# Fitting a nanobody to arsenate reductase, swap by swap

The target is an arsenate reductase from Bacteroidota, possibly a single domain of it. The site spans helices, strands and loops, mixing nonpolar patches with acidic side chains.

Target sequence: MEHKKKIEMELKFIYNSNQLKEREALAYIKSLDKHVINELDVHKMNITESQLADLARKLDVEVAGLLDEEKEYYQDNLKGKDLSENDILGIIASHPEVLKTPIVSSHESATFVGSSYDFNNIDLEFSSNKGELSNPDEKDN

Starting nanobody: QLQLVESGGGLVQAGGSMRLSCAASRNIGNFLVGWHRQAPGKQRELVAKIILLLTGYADSVKGRFTISRDNTKNTVYLQMNSLKVEDTAVYYCAALFGATGDEYWGQGTQVTVSS

This is the structural model for those sequences.
């Protein structure tokens, strides 16, 4: 009973430690103390094709949606190519810098964190970016 | 497509409590869901949000409001306690899909707190 409850409270934070903003986001989420945070640094640890496939399912995206199209490796090697899902999983496992990060994952669901500001400021001062739902409501007043 | 419908609003005396519901047409467990409010003559403001197991609140409602989620019912709740006249507003539920940035909004529910 208690073991099952702890698993349901566990969050994975999947990030790239080369990115200062992502390290800051990790520090923030760990400070919340309400949850068990299990960090996965794709720069230091291998992430397997099966873990990536599971992540795409939790994110509710196709495997291609795991790719960060702004990365140099994507632009130089992947853009415009007709890649299978297995090709993409293998590429990300071999070149984890091309994975779109950070990702927060529970045992059932996952989501991308749009920017470190959105995640670093999980309090409602997160009003400036995609983590705050954009709405042109200035005219409605 | 995703549809959101708010309910539970109405008239309540200051110091009272009220619970708002945001019913979604599909599972939104991997969406960022927020409650926003807009008082007359004011800009819409985010008052509470929930993403996975994490929650956040505006300073003006901390300790009084609680956001929660029941994924088996595709519903997000806002429990509002110790209500003040300044909490009077139309309350909107909104959901953001992190992978695409797509935003979805409900039509709103009126909350009126009388002194």
């Amino acid at each position: 009973m208690e073991h099952k409850k702890k698993i349901e409270m566990e969050l994975k934070f999947i990030y790239n430690s080369n990115q200062l903003k992502e390290r800051e986001a990790l520090a923030y989420i760990k400070s919340l103390d309400k949850h068990v945070i299990n960090e996965l640094d794709v720069h230091k640890m291998n992430i397997t094709e099966s873990q990536l496939a599971d992540l795409a399912r939790k994110l509710d995206v196709e495997v291609a949606g795991l790719l960060d199209e702004e990365k140099e490796y994507y632009q130089d090697n992947l853009k415009g190519k007709d890649l299978s899902e297995n090709d993409i999983l293998g590429i990300i496992a071999s070149h984890p810098e091309v994975l779109k990060t950070p990702i927060v994952s529970s045992h059932e669901s996952a989501t991308f964190v749009g920017s470190s500001y959105d995640f670093n400021n999980i309090d409602l001062e997160f009003s400036s970016n995609k983590g705050e739902l954009s709405n042109p409501d200035e005219k409605d007043n | 497509q995703l549809q959101l419908v708010e309910s539970g609003g109405g008239l309540v005396q200051a110091g009272g409590s009220m619970r708002l519901s945001c019913a979604a047409s599909r599972n939104i467990g991997n969406f960022l869901v927020g409650w926003h409010r807009q008082a007359p003559g004011k800009q819409r403001e985010l008052v509470a949000k929930i993403i996975l197991l994490l929650t956040g609140y505006a300073d003006s409602v901390k300790g009084r409001f609680t956001i929660s989620r029941d994924n088996t019912k595709n519903t997000v709740y806002l429990q509002m306690n110790s209500l003040k006249v300044e909490d009077t507003a139309v309350y909107y539920c909104a959901a953001l899909f992190g992978a695409t940035g797509d935003e979805y909004w409900g039509q709103g529910t009126q909350v009126t707190v009388s002194s």

All structures and binding effects here are computed, and none is measured. Numbering runs sequentially along each chain, without an antibody scheme. Every swap is made in the binder, on the best design so far, and residues belong to the binder unless marked as the target's.

## Leu54Pro

Leu54, in the binding loop CDR2, rests against target Leu11. What does proline do here?

Computed binding goes down. The binder shifts, and Pro54 finds no steady partner. Proline probably lacks leucine's reach and may also constrain the loop.

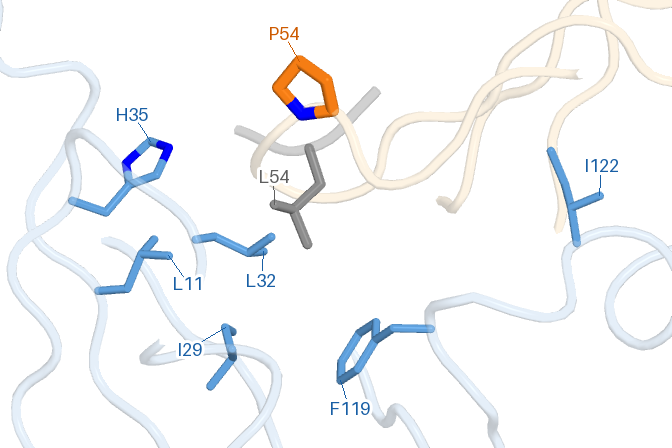
Leu54Pro near target Leu11 and Phe119, with the old side chain gray, the new one orange and target residues blue. Here and below, any dashes link polar atoms that lie close in one sampled model; the discussion ignores those that don't recur across predictions.

## Leu32Gln + Leu53Phe

Leu32 in CDR1 has no steady contact, while Leu53 in CDR2 touches target Met9 and Leu11. How do glutamine and phenylalanine fare?

The design is predicted to bind far more weakly, with no reliable placement on the target. The ring may crowd its neighbors, but either swap could be responsible.

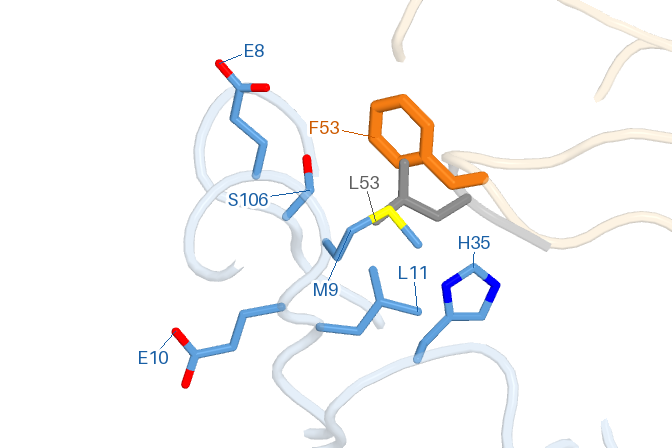
Leu53Phe overlaid on the earlier pose, near target Met9 and Leu11.

## Leu32His

What if the same unengaged Leu32 becomes histidine, with nothing else changed?

Computed binding goes up sharply, making this the best design so far. In a shifted pose, His32 hydrogen-bonds to target Thr111 and Glu125 and to the backbone of target Phe112. Its ring can both donate and accept hydrogen bonds, which likely satisfies polar groups that leucine cannot.

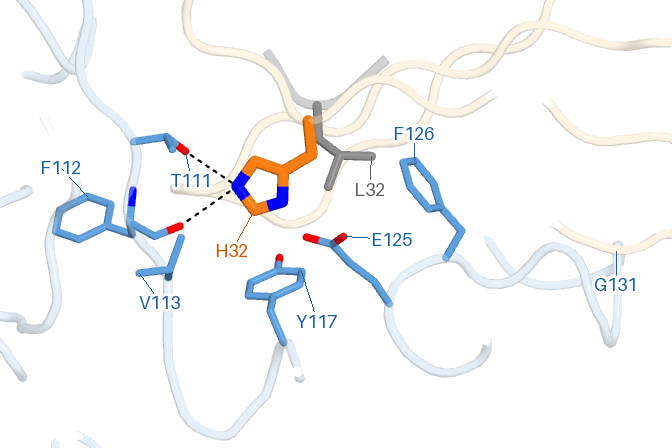
Leu32His beside target Thr111, Phe112 and Glu125.

## Asn30Gly + Leu54Asp

Asn30 in CDR1 hydrogen-bonds to the backbone of target Leu59, and Leu54 now touches target Leu11 and Phe119. What follows from glycine and aspartate?

Computed binding goes down steeply, and the pose is uncertain. Removing a hydrogen-bonding amide and placing a charge against nonpolar residues could both contribute.

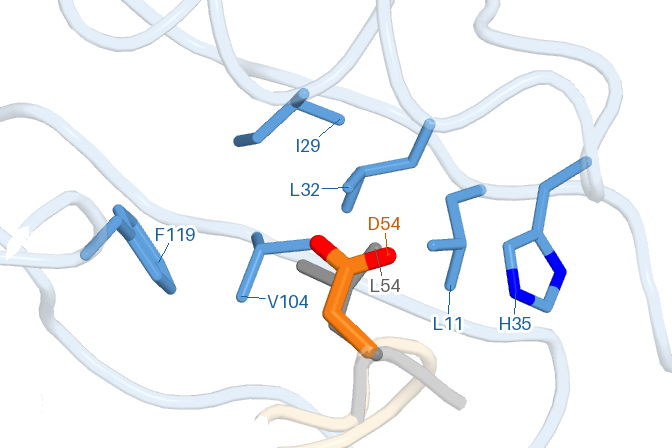
Leu54Asp overlaid on the earlier pose, near target Leu11 and Phe119.

## Tyr57Asp + Gly98Ala

Tyr57 in CDR2 grazes target Ile122, and Gly98 in CDR3 brushes target Thr111 and Phe112. What do aspartate and alanine bring?

The design is predicted to bind more tightly, and both swaps join His32 in the best design so far. The pose shifts, with Ala98 against target Phe112 and Asp57 lacking a steady contact. The added methyl may fill a gap, though neither swap is tested alone.

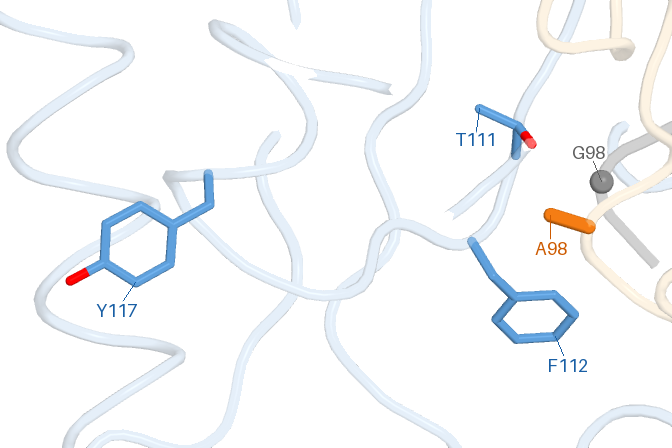
Gly98Ala beside target Thr111, Phe112 and Tyr117.

## Asn30Asp + Asp102Asn

Asn30 now hydrogen-bonds to the backbone of target Lys58 and Leu59, and through its own backbone to target Thr111. Asp102 in CDR3 has no steady partner. What if amide and acid trade places?

Computed binding goes down a long way, leaving no dependable pose. Aspartate's side chain cannot donate hydrogen bonds to backbone carbonyls, a plausible cause, although Asp102Asn may contribute.

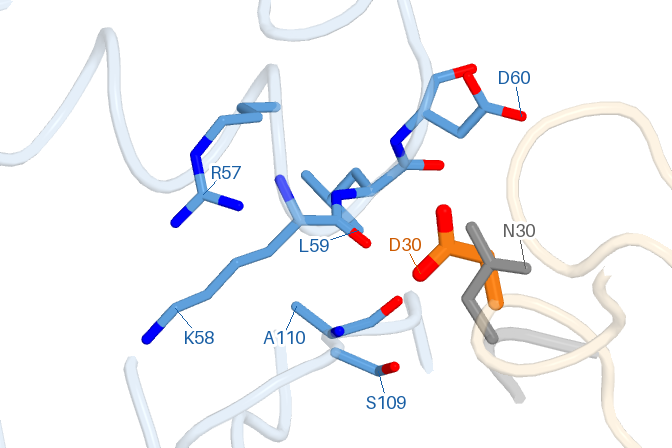
Asn30Asp overlaid on the earlier pose, near target Lys58, Leu59 and Asp60.

## Gly29Ala

Gly29 in CDR1 just reaches target Ser109. Does adding a methyl matter?

Computed binding stays about level, and the swap is not kept. Although the binder shifts, Ala29 only skims the same serine, apparently adding little.

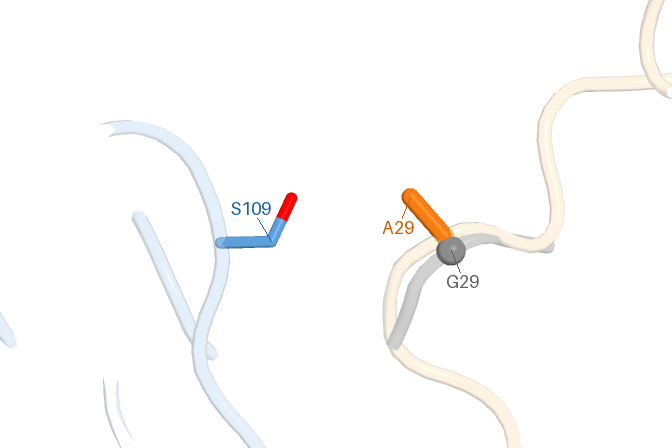
Gly29Ala beside target Ser109.

## Leu52Tyr

Leu52 in CDR2 nestles among target Val104, Ser105, Ser106, Ser109, Ala110 and Thr111. How does tyrosine suit that spot?

The design is predicted to bind much more weakly and cannot be placed with confidence. The pocket is probably too tight for a rigid aromatic ring.

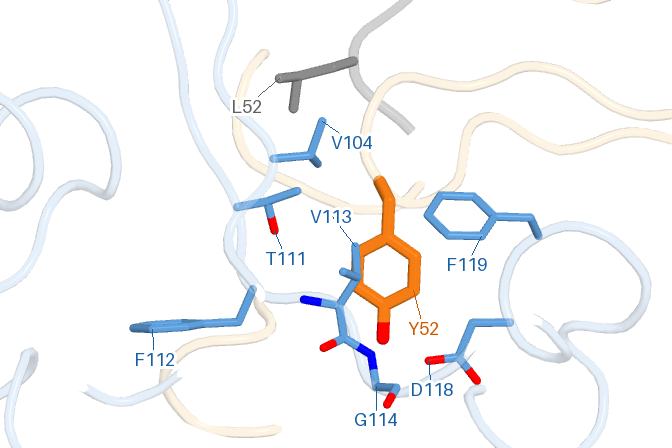
Leu52Tyr overlaid on the earlier pose, near target Val104, Thr111 and Phe119.

## Ala94Asp + Asp102Leu

In CDR3, Ala94 touches target Phe126, while Asp102 makes no lasting contact. What happens with aspartate and leucine, respectively?

Computed binding is essentially unchanged, and neither swap is kept. Neither new residue engages the target steadily. As the pose shifts, the Leu53 backbone trades a hydrogen bond with target His35 for bonds with target Ser127, perhaps offsetting the lost packing.

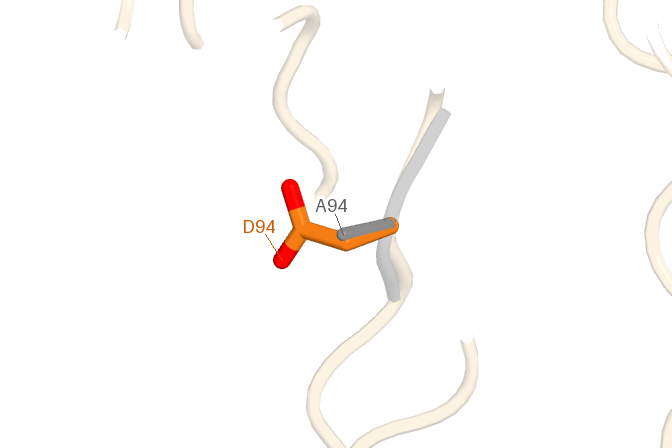
Ala94Asp with the old binder overlaid on the new pose and no target residue close enough to draw.

## Asn30Gly + Tyr104Phe

Asn30 bonds to target Lys58, Leu59 and Thr111, and Tyr104 in CDR3 lies against target Asn135. What comes of trimming them to glycine and phenylalanine?

Computed binding goes down heavily, and no trustworthy pose emerges. Losing the Asn30 amide is again a likely cause, but the missing tyrosine hydroxyl cannot be ruled out.

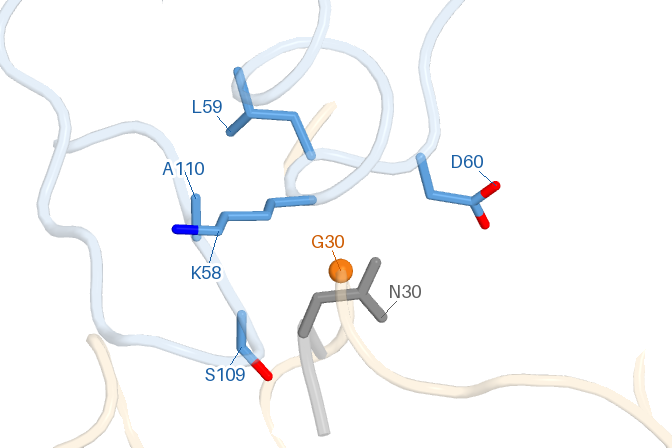
Asn30Gly near target Lys58, Leu59 and Asp60.

## Leu96His

Leu96 in CDR3 leans on target Glu125 and Phe126. How does histidine compare?

Computed binding holds roughly steady, and leucine stays. His96 has no stable contact. In the shifted pose, target Phe126 loses binder His36, Ala94 and Glu103 but gains binder Leu54, suggesting that this patch accepts different arrangements.

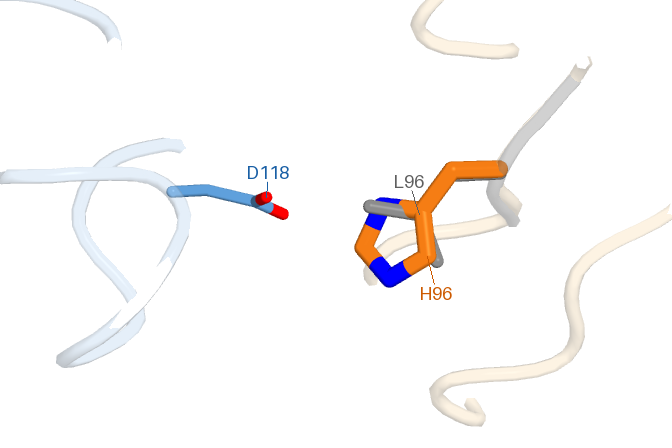
Leu96His near target Asp118, with the old binder overlaid on the new pose.

## His32Leu

His32 hydrogen-bonds to target Thr111, Phe112 and Glu125. With Asp57 and Ala98 present, what does returning to leucine do?

The design is predicted to bind far more weakly. The binder moves, and Leu32 settles against target Leu124 and Phe126. That nonpolar contact apparently cannot replace histidine's hydrogen bonds.

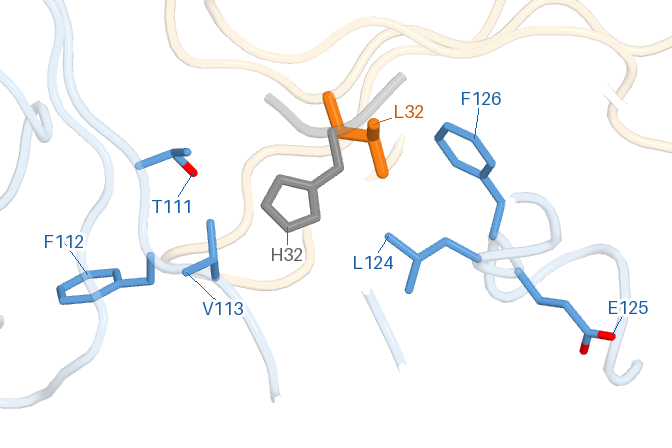
His32Leu near target Thr111, Leu124, Glu125 and Phe126.

## Leu54Arg

Leu54 sits against target Leu11, Ile29 and Phe119. What does a long, positively charged arginine do there?

Computed binding goes down. In a shifted pose, Arg54 contacts target Leu11, Leu32 and Phe119 and hydrogen-bonds to target His35. The new bond probably fails to repay the cost of a charge in nonpolar surroundings.

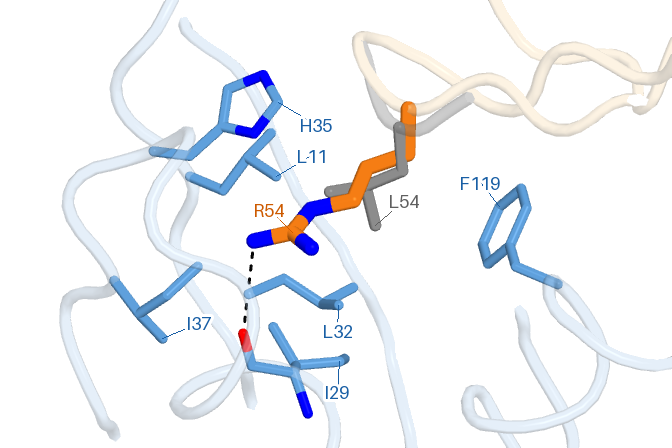
Leu54Arg among target Leu11, Leu32, His35 and Phe119.

## Asn30Gln + Ala99Met

Asn30 holds the backbone of target Lys58 and Leu59, and Ala99 in CDR3 touches target Phe112. What if both grow longer, to glutamine and methionine?

Computed binding goes down sharply, with the binder's placement left unclear. Glutamine may carry the amide past its partners, or methionine may crowd the target ring.

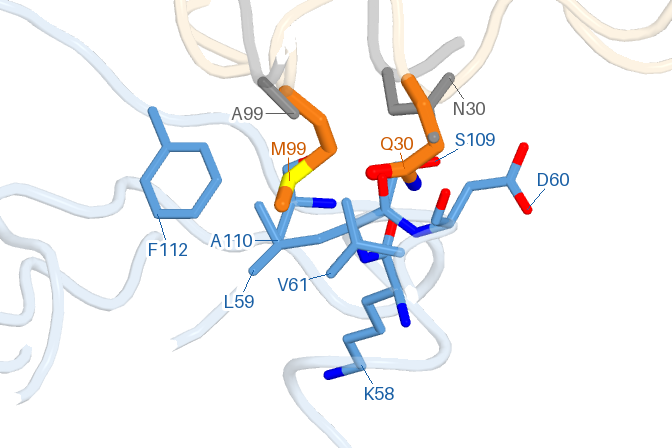
Asn30Gln + Ala99Met overlaid on the earlier pose, near target Lys58, Leu59 and Phe112.

## Leu52Asp + Leu96Val

Leu52 occupies the pocket around target Val104 and Thr111, and Leu96 meets target Glu125 and Phe126. How do aspartate and valine perform?

The design is predicted to bind more weakly. The pose shifts, and Asp52 touches target Leu11 and hydrogen-bonds to target Ser106 and Ser109. Val96 has no steady partner, and target Phe126 loses other contacts too. Burying a charge may cost more than the bonds return, though the swaps' effects cannot be separated.

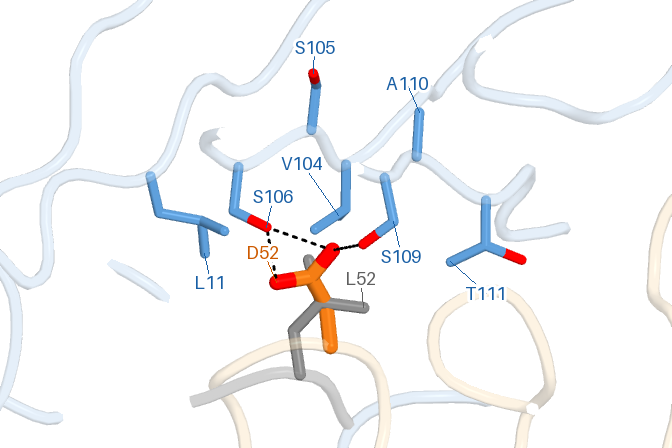
Leu52Asp beside target Leu11, Ser106 and Ser109.

## Glu103Val

Glu103 in CDR3 rests on target Phe126 and hydrogen-bonds to target Ser127. What changes with valine?

Computed binding stays much the same, and glutamate is retained. Val103 only brushes target Glu125, Phe126 and Ser128. The lost bonds may be worth little because water can replace them.

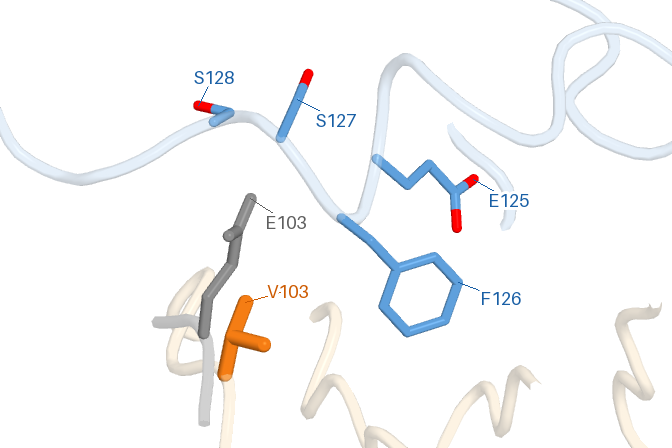
Glu103Val beside target Phe126 and Ser127.

## Leu52Phe

Leu52 lies against target Val104 to Ser106 and Ser109 to Thr111. How does phenylalanine, also nonpolar, fare there?

Computed binding goes down greatly. Phe52 keeps most of these contacts and reaches target Leu11, which binder Leu53 no longer touches. The contacts alone hardly explain so large a drop, but crowding would fit the tyrosine result too.

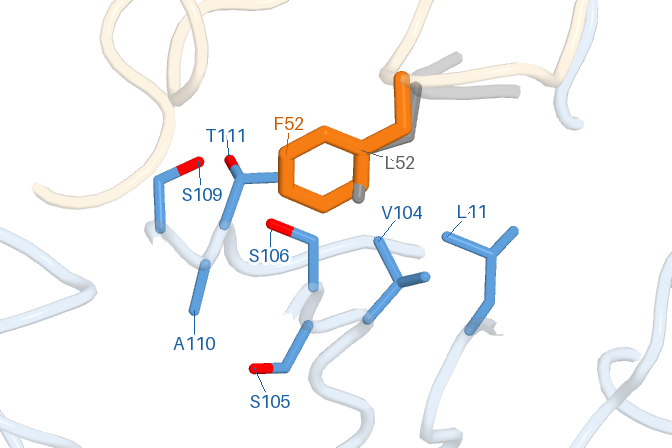
Leu52Phe among target Leu11, Val104 and Thr111.

## His32Leu + Val33Phe

His32 bonds to target Thr111, Phe112 and Glu125, while its CDR1 neighbor Val33 skims target Phe126. What do leucine and phenylalanine do together?

The design is predicted to bind much more weakly. Leu32 touches target Thr111 and Phe126 without hydrogen bonds, and Phe33 still only grazes the latter. Since His32Leu alone causes a large drop, it is the likely cause here.

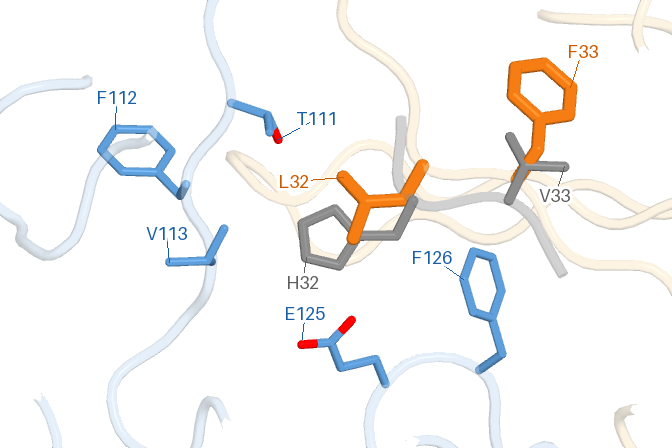
His32Leu + Val33Phe near target Thr111, Glu125 and Phe126.

## The resulting nanobody

The best design overall carries Leu32His + Tyr57Asp + Gly98Ala. It is predicted to bind far more tightly than the starting nanobody, with a confidently modelled interface.

Final sequence: QLQLVESGGGLVQAGGSMRLSCAASRNIGNFHVGWHRQAPGKQRELVAKIILLLTGDADSVKGRFTISRDNTKNTVYLQMNSLKVEDTAVYYCAALFAATGDEYWGQGTQVTVSS

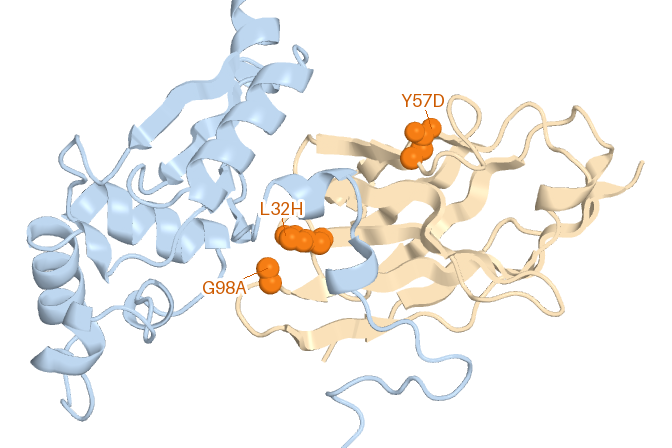
The whole final complex, with the target pale blue, the binder pale orange and side chains that differ from the start as orange spheres.

## What this target wants from a binder

In CDR1, the predictions favor well-placed hydrogen bonds. The clearest case is histidine at position 32, facing target Thr111, Phe112 and Glu125. Asparagine at 30 also appears important for holding the target backbone, although it is only ever replaced alongside another swap.

In CDR2, they favor medium-sized nonpolar side chains: leucine at 52 in the pocket by target Val104, and leucine at 54 against target Leu11, Ile29 and Phe119. In CDR3, alanines at 98 and 99 rest on target Phe112, with the gain from Ala98 seen only together with Asp57. Positions 29, 94, 96, 102 and 103 each tolerate a change without predicted benefit.

The predictions argue against aromatic rings, and probably charge, at 52, against proline or charge at 54, and against trading the hydrogen bonds at 32 for nonpolar contact.